The site on LYR motif-containing protein 9 posed a problem of mixed chemistry. Its helices and loops presented hydrophobic side chains among arginines and aspartates, so an antibody Fv had to cover nonpolar surface while accommodating charges of both signs.

Target sequence: MAPLPGAELVQRPLQLYRYLLCCCRQLPTQGIQEHYKHAVRQSFRVHADEDNPERIQQIIKRAIEDADWVMNKYRKQH

Starting Fv: VH: EVQLQQSGPELVKPGASVKISCKASGYDFEDYSFNWVKQSHGKNLEWIGLILSLVDVIRYNQKFKGKATLTVDKSSRTAYMELLSLTSEDSAVYYCARKDIDRVGPAVWGAGTTVTVSS VL: DIQMTQTTSSLSASLGDRVTISCRASQDIKKLIHWYQQKPDGTVNLLIFYATKLQSGVPSRFSGSGSGTDYSLTISNLEQEDIATYFCQQVYKTPTTFGGGTKLEIK

Predicted starting complex, target first:
Amino acid sequence: MAPLPGAELVQRPLQLYRYLLCCCRQLPTQGIQEHYKHAVRQSFRVHADEDNPERIQQIIKRAIEDADWVMNKYRKQH
Amino acid sequence: EVQLQQSGPELVKPGASVKISCKASGYDFEDYSFNWVKQSHGKNLEWIGLILSLVDVIRYNQKFKGKATLTVDKSSRTAYMELLSLTSEDSAVYYCARKDIDRVGPAVWGAGTTVTVSS
Amino acid sequence: DIQMTQTTSSLSASLGDRVTISCRASQDIKKLIHWYQQKPDGTVNLLIFYATKLQSGVPSRFSGSGSGTDYSLTISNLEQEDIATYFCQQVYKTPTTFGGGTKLEIK
Repeated sequence: MAPLPGAELVQRPLQLYRYLLCCCRQLPTQGIQEHYKHAVRQSFRVHADEDNPERIQQIIKRAIEDADWVMNKYRKQH
Repeated sequence: EVQLQQSGPELVKPGASVKISCKASGYDFEDYSFNWVKQSHGKNLEWIGLILSLVDVIRYNQKFKGKATLTVDKSSRTAYMELLSLTSEDSAVYYCARKDIDRVGPAVWGAGTTVTVSS
Repeated sequence: DIQMTQTTSSLSASLGDRVTISCRASQDIKKLIHWYQQKPDGTVNLLIFYATKLQSGVPSRFSGSGSGTDYSLTISNLEQEDIATYFCQQVYKTPTTFGGGTKLEIK
């Protein structure tokens, strides 16, 4: 459900950005870490001018769910 | 207390370029988007664009693409806007305004930089 | 682009009055609208965001309302320091756009 402790505290975009970068650092190789760090940055670039608070919360929820899926993928493949 | 200090007034000739600055005080320069707004003769405000250094994003109002170029210098905590190929229509007061990524509107505005284009 | 119209360009009122400044959008903007105060010296302050939410540090005599295409800023118990020009801004679609402003004067 949560990729790392503290997911429930993520309510704002900067908190999400920092949280997702922390998730990336837990991935098993430097190559995978850099791949997903790039993906996190690109996602924030795409949404950088989003001002609708409901869409922002939906984006946060989806990003945490996606991070959980990625983290579980690389734990189970090990 | 957070302040935005904009560079002083500019008197320039048509066809020239001008680069105006907006220096921010305080921490976390990267956590803010810097918006630029044009005000013509105390009238309409027009959004020019924003720059967010946290993720290296620049967004322009299509009207100002090719006219304005936005940059930042993180080490000096300064945002810049360069205006190219100046005409009399570019004479205005230009504001920088800082928007917290986690908030919605630009809450801190600079005092404005007057640009006067004269032949 | 979404046009924001403030039909009243200038408004006179007395100290203590309640005044209402209107802003109309060319399409539904889903309450994604902010209000700004520009003092005579050029100083700009955010007052209201998302149509109704009061910015920190702004007196409670300022309030916002509206939905769809019609929005209002209300100033209760008008004070001398409220002499300013008031702008609305839509943030529903890029490019974000501003109303033409309403200049408030005290009689």

Every structure and outcome here was computed, and none was measured in a laboratory. Binder residues carry H: or L: for the heavy or light chain, target residues have no prefix, and numbering runs sequentially along each chain. Each step was compared with the running best, initially the starting Fv.

## Step 1: A shorter polar side chain

H:Arg59Gln replaced a CDR-H2 arginine that hydrogen-bonded to the backbone of Arg45. The change was predicted to impair binding and was dropped. No reliable pose emerged, but glutamine may have lacked the necessary reach or charge.

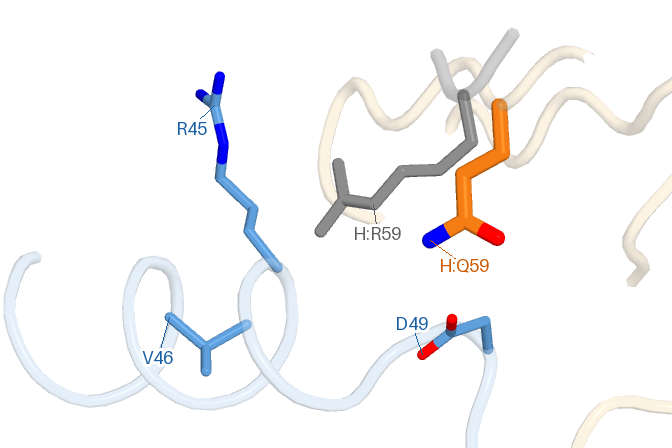
H:Arg59Gln beside Arg45, Val46 and Asp49, with the old side chain gray, the new one orange and target residues blue. These views use one predicted model apiece and draw its polar contacts as dashes; some don't hold up in repeat predictions, and the text doesn't count them.

## Step 2: Tyrosine and alanine

H:Arg59Tyr + H:Ile101Ala altered the same arginine and a CDR-H3 isoleucine resting against Leu14. Predicted binding went down, and the pair was discarded. The pose was uncertain; losing either the positive charge or the hydrophobic bulk could have been responsible.

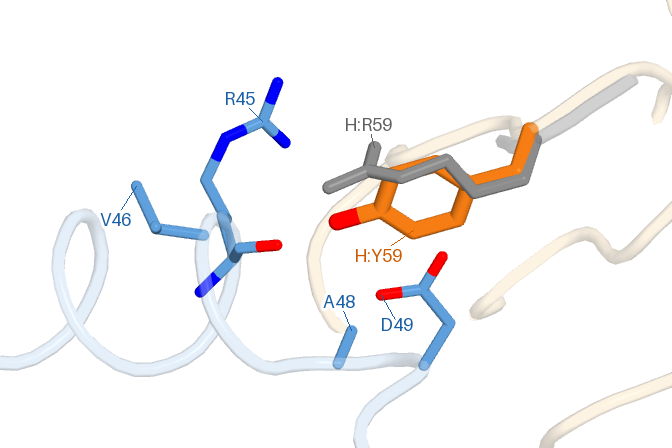
H:Arg59Tyr, superimposed on the earlier pose, near Arg45, Val46, Ala48 and Asp49.

## Step 3: Two hydroxyl groups

H:Val57Thr + H:Asp102Ser changed a valine touching Arg45 and Ala48, and an aspartate that lay against Arg12 and Leu14 and hydrogen-bonded to the Leu14 backbone. The mutant was predicted to be affinity-reducing and was set aside. Its placement was unresolved, though serine may have been a poor substitute for a carboxylate accepting a backbone hydrogen bond.

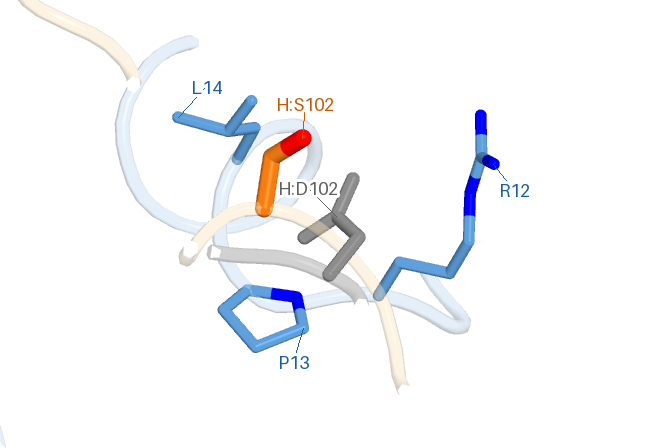
H:Asp102Ser, superimposed on the earlier pose, near Arg12, Pro13 and Leu14.

## Step 4: A ring and an amine

H:Ser33Phe + H:Val57Lys replaced a CDR-H1 serine with no persistent contact and the valine beside Arg45 and Ala48. The pair made predicted binding much stronger and became the running best.

H:Phe33 settled against Ala48 and Asp49. H:Lys57 formed a salt bridge with Asp49 and hydrogen bonds to the backbone of Arg45 and Val46. Exposed carbonyls and a carboxylate suit an amine, while the ring probably filled vacant space, but their contributions could not be separated. H:Leu54 and H:Ile101 also reached Phe44, and H:Asp102 bonded to the Gln15 backbone, whereas H:Val55 left Tyr17 and H:Arg59 lost its bond to Arg45.

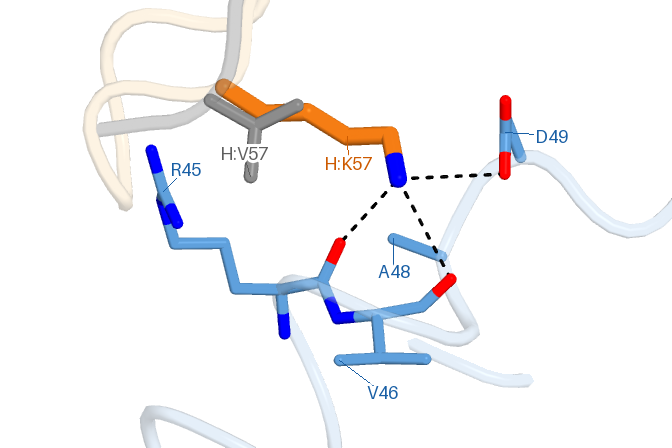
H:Val57Lys beside Arg45, Val46, Ala48 and Asp49.

## Step 5: Two prolines

H:Asp31Pro + H:Lys57Pro replaced the aspartate that touched Leu14 and paired with Arg18, along with the lysine bridging to Asp49. The changes severely impaired modelled binding and were dropped. No dependable pose remained. Proline could supply neither salt bridge and may have distorted the loops.

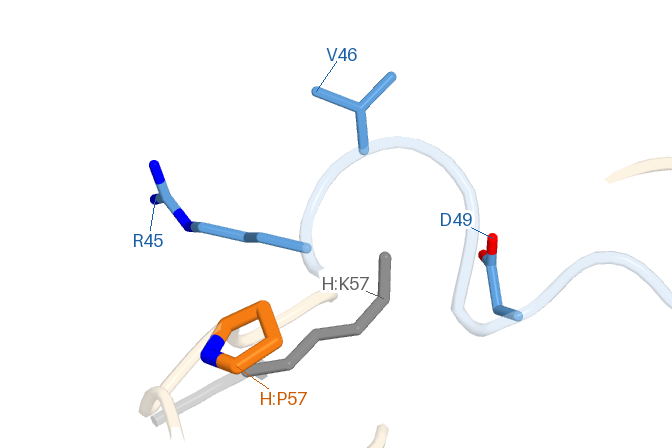
H:Lys57Pro near Arg45, Val46 and Asp49.

## Step 6: Larger relatives

H:Phe33Trp + H:Leu54Phe + H:Lys57Arg enlarged the ring on Ala48 and Asp49, the leucine on Tyr17 and Phe44, and the lysine at Asp49. Predicted binding fell sharply, and the running best stood. Crowding was a plausible cause, although no trustworthy pose was available to show it.

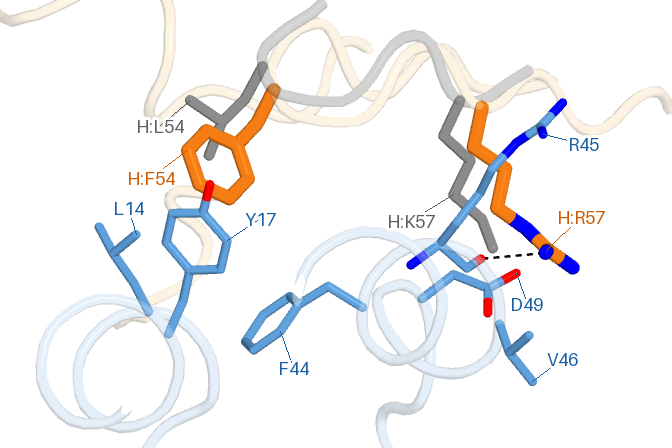
H:Lys57Arg and H:Leu54Phe with Leu14, Tyr17, Phe44, Arg45, Val46 and Asp49.

## Step 7: Neutral replacements

H:Lys57His + H:Asp102Asn + H:Arg103Gly altered the Asp49 partner, the aspartate bonded to the Leu14 and Gln15 backbone, and an arginine grazing Arg12. The mutant was computed to be strongly affinity-reducing and was discarded.

H:His57 hydrogen-bonded to Asp49 but lacked the salt bridge and backbone bonds. H:Asn102 held Leu14 but lost Gln15, and H:Gly103 had no lasting contact. Neutral groups apparently anchored these sites less well, though glycine may also have loosened the loop.

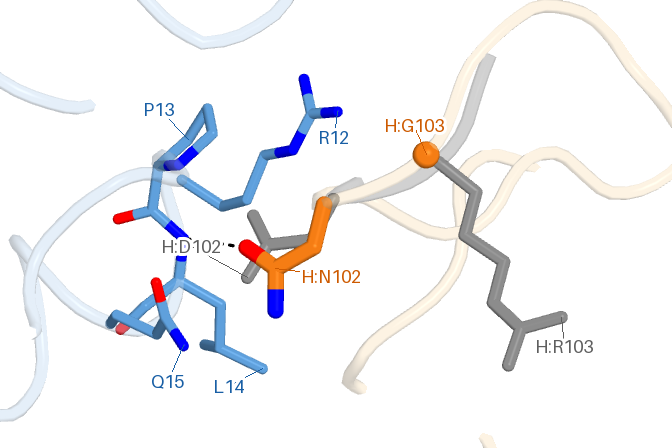
H:Asp102Asn and H:Arg103Gly beside Arg12, Pro13, Leu14 and Gln15.

## Step 8: Changes in both chains

H:Asp31Trp + L:Tyr50Arg replaced the Arg18 partner and a CDR-L2 tyrosine that touched Pro53 and hydrogen-bonded to the Asp51 backbone. The pair made predicted binding weaker and was not kept.

H:Trp31 lay against Leu14 and Arg18, and L:Arg50 against Pro53, but packing evidently did not repay the lost salt bridge and hydrogen bond. H:Val55 regained Tyr17, while bonds to the Val46 and Gln15 backbone disappeared.

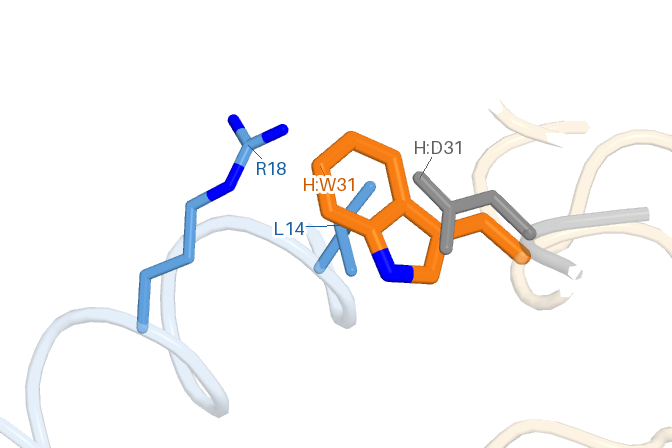
H:Asp31Trp beside Leu14 and Arg18.

## Step 9: Changes in three loops

H:Val55Gly + H:Asp102Gln + L:Leu32Val changed a valine nestled among Arg41, Phe44 and Arg45, the aspartate at Leu14 and Gln15, and a CDR-L1 leucine touching Asn52. They were predicted to impair binding greatly and were dropped. The pose was unreliable, but reduced hydrophobic surface and the missing carboxylate were both possible causes.

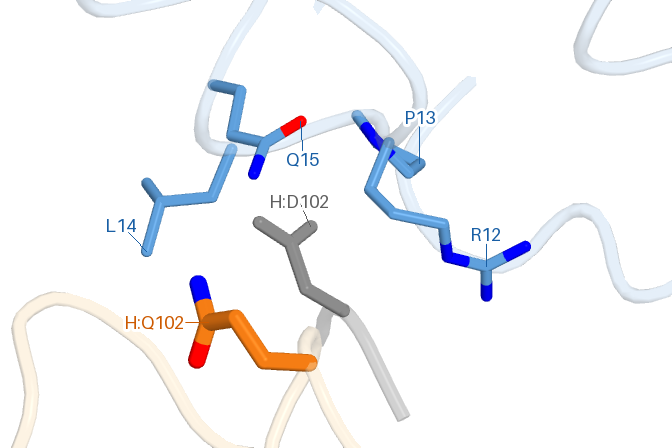
H:Asp102Gln, superimposed on the earlier pose, near Arg12, Pro13, Leu14 and Gln15.

## Step 10: Neighbors in CDR-H3

H:Asp102Glu + H:Arg103Gln lengthened the acid at Leu14 and Gln15 and neutralized the arginine brushing Arg12. Predicted binding dropped steeply, and the pair was set aside. The Fv could not be placed with confidence. Keeping a negative charge at H:102 had not sufficed, perhaps because length also mattered.

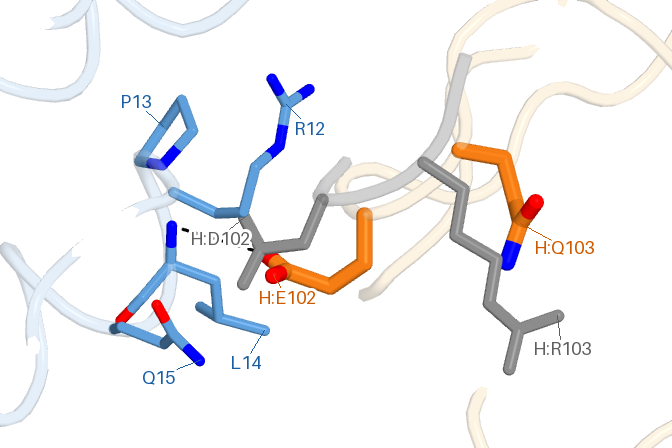
H:Asp102Glu and H:Arg103Gln near Arg12, Pro13, Leu14 and Gln15.

## Step 11: Glutamate with isoleucine

H:Asp102Glu + L:Leu32Ile again lengthened that acid, now with an isomer of the leucine on Asn52. The mutant was predicted to be strongly affinity-reducing and was discarded.

L:Ile32 touched both Asn52 and Pro53, while H:Glu102 kept the Leu14 bond but lost Gln15. As asparagine had done likewise, bonding to both residues probably required aspartate's combination of length and charge.

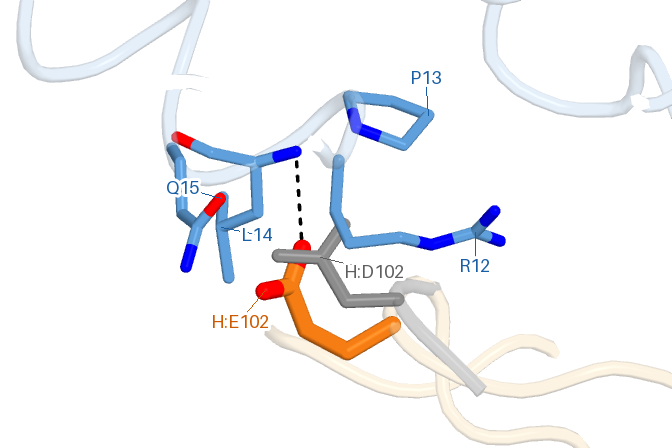
H:Asp102Glu beside Arg12, Pro13, Leu14 and Gln15.

## Step 12: Two branched residues

H:Val55Glu + H:Ile101Met replaced the valine among Arg41, Phe44 and Arg45 and the isoleucine on Leu14 and Phe44. The pair made predicted binding far weaker and was dropped. No credible pose resulted. Despite the nearby arginines, a carboxylate may have been unwelcome against Phe44, or flexible methionine may have fitted poorly.

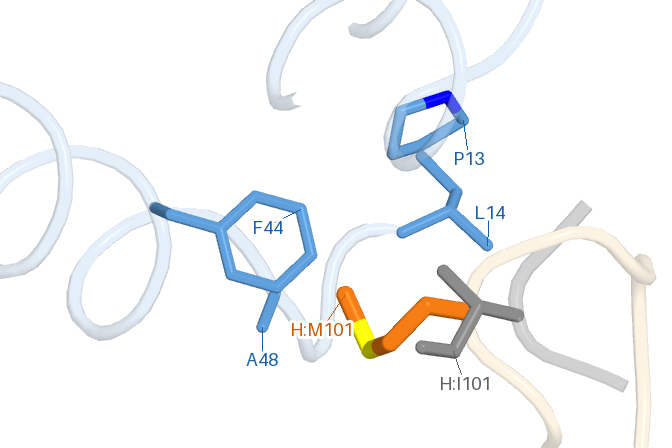
H:Ile101Met near Pro13, Leu14, Phe44 and Ala48.

## Step 13: A charge reversal and an amide

H:Arg103Glu + L:Leu32Gln altered the arginine skimming Arg12 and the leucine on Asn52. The changes greatly impaired predicted binding and were not kept. Both new residues retained their predecessors' contacts, which left the loss unexplained.

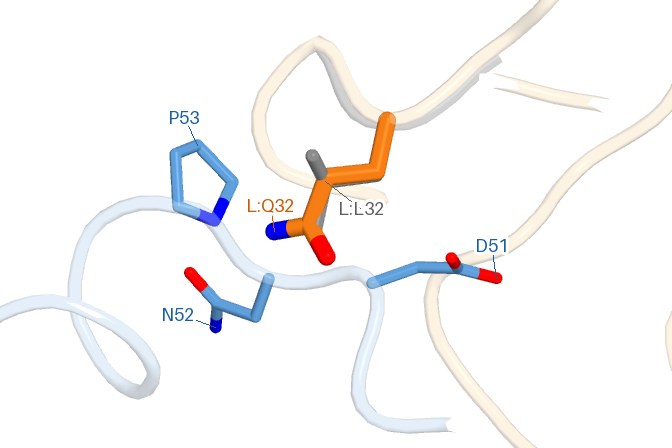
L:Leu32Gln beside Asp51, Asn52 and Pro53.

## Step 14: One added hydroxyl

H:Phe34Tyr modified a CDR-H1 residue with no sustained target contact. Predicted binding went up, and this variant became the running best. The tyrosine also stayed off the target, and H:Asp31 lost its packing on Leu14. The contacts did not explain the gain, which may have reflected better support of the loop.

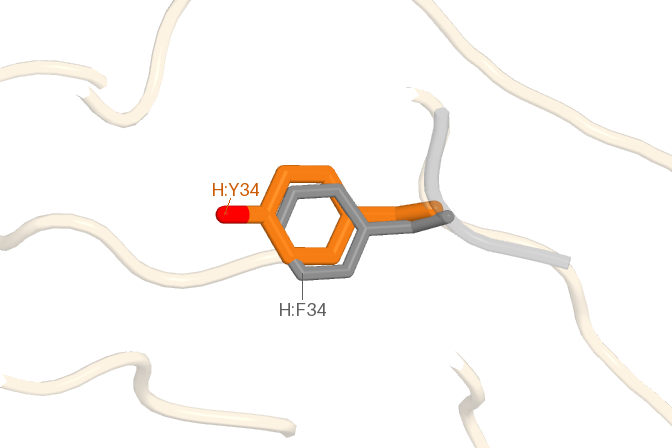
H:Phe34Tyr, with no target residue close enough to draw.

## Step 15: Changes in CDR-H1 and CDR-H3

H:Asp28Asn + H:Asp31Glu + H:Pro106Met changed the Arg18 partner at H:31 and two residues without stable contacts. The mutant was predicted to be affinity-enhancing and became the running best.

H:Glu31 kept the salt bridge and restored packing on Leu14, while H:Ile101 gained Pro13. The longer acid may have served both neighbors better, although H:Asn28 and H:Met106, still out of contact, could have helped indirectly.

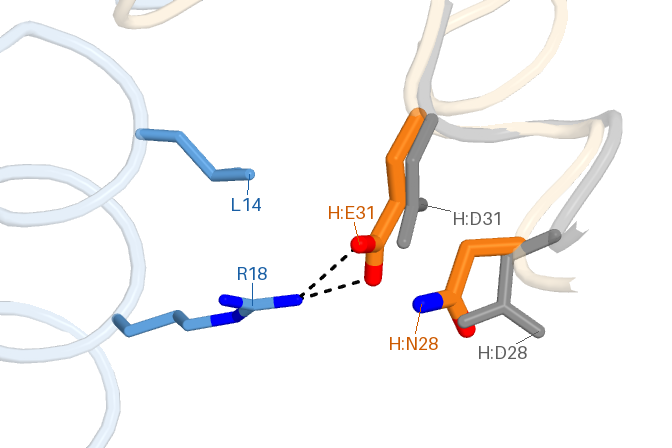
H:Asp31Glu and H:Asp28Asn with Leu14 and Arg18.

## Step 16: Two threonines in CDR-L3

L:Thr94Lys + L:Thr96Leu replaced residues that had no consistent target contact. The pair made predicted binding essentially no different and was not carried forward.

L:Lys94 formed salt bridges with Asp49 and Asp51 and bonded to the Asp49 backbone, L:Leu96 grazed Asp51, and H:Lys99 no longer sat near the like-charged Arg12. The cost of stripping water from charged groups may have cancelled these apparent gains.

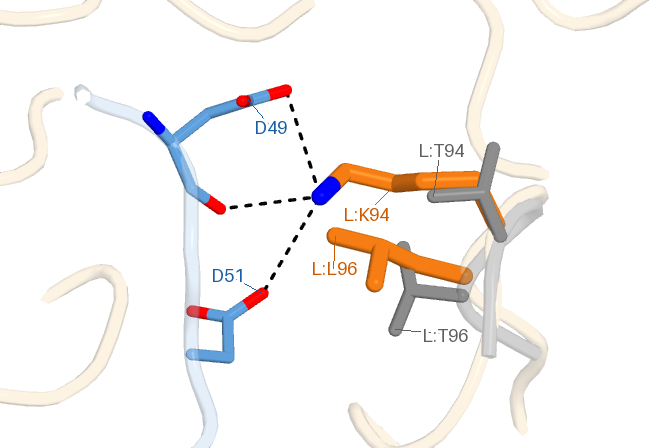
L:Thr94Lys and L:Thr96Leu beside Asp49 and Asp51.

## Step 17: Alanine and phenylalanine

H:Glu31Ala + H:Leu54Phe shortened the acid on Leu14 and Arg18 and enlarged the leucine on Tyr17 and Phe44. The changes severely impaired predicted binding and were dropped.

H:Ala31 lost both contacts. H:Phe54 kept Tyr17 and Phe44, added Leu14 and hydrogen-bonded to Arg41 through its backbone. The missing salt bridge was a likely cause, but the ring, also present in step 6, could have contributed.

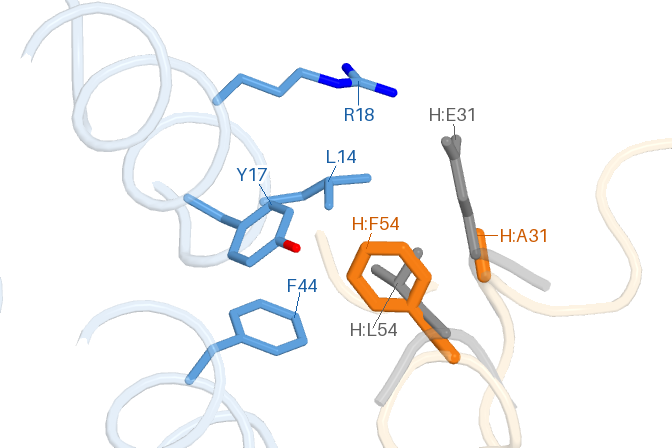
H:Leu54Phe and H:Glu31Ala with Leu14, Tyr17, Arg18 and Phe44.

## What the predictions favored

The best design came from step 15 and carried H:Asp28Asn + H:Asp31Glu + H:Ser33Phe + H:Phe34Tyr + H:Val57Lys + H:Pro106Met. It was predicted to bind far better than the starting Fv, with a confidently modelled interface.

Final Fv: VH: EVQLQQSGPELVKPGASVKISCKASGYNFEEYFYNWVKQSHGKNLEWIGLILSLVDKIRYNQKFKGKATLTVDKSSRTAYMELLSLTSEDSAVYYCARKDIDRVGMAVWGAGTTVTVSS VL: DIQMTQTTSSLSASLGDRVTISCRASQDIKKLIHWYQQKPDGTVNLLIFYATKLQSGVPSRFSGSGSGTDYSLTISNLEQEDIATYFCQQVYKTPTTFGGGTKLEIK

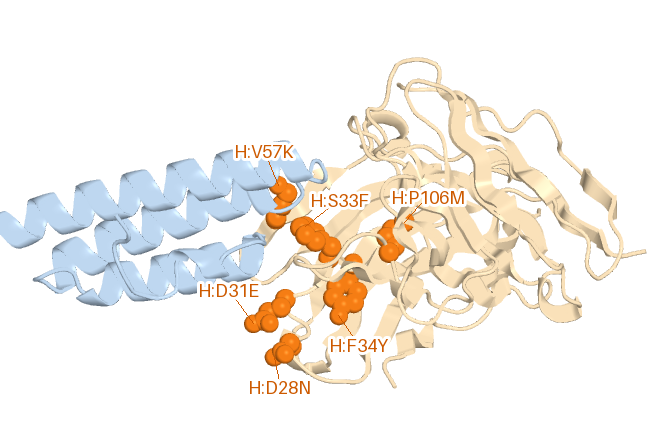
The final complex, with the target pale blue, the binder pale orange and side chains differing from the start as orange spheres.

The predictions favored well-placed charges: an acid at H:31 for Arg18, aspartate at H:102 for the Leu14 and Gln15 backbone, and lysine at H:57 for Asp49 and the Arg45 and Val46 backbone. H:Arg59 also paired with Asp49 in the final model, and H:Asp56, never varied, with Arg41.

Among these charges, the favored designs set aliphatic H:Leu54, H:Val55 and H:Ile101 around Phe44, with the leucine also covering Tyr17 and the isoleucine Pro13 and Leu14. H:Phe33 lay over Ala48 and Asp49, supported perhaps by H:Tyr34, while L:Leu32, L:Tyr50 and L:Val91 covered Asp51 through Pro53.

Extra salt bridges from CDR-L3 brought no predicted benefit. With the caution that most changes came in groups, the predictions argued against removing the acid at H:31, replacing H:Lys57, H:Arg59, H:Asp102, H:Arg103 or L:Leu32, and resizing the hydrophobic side chains around Phe44.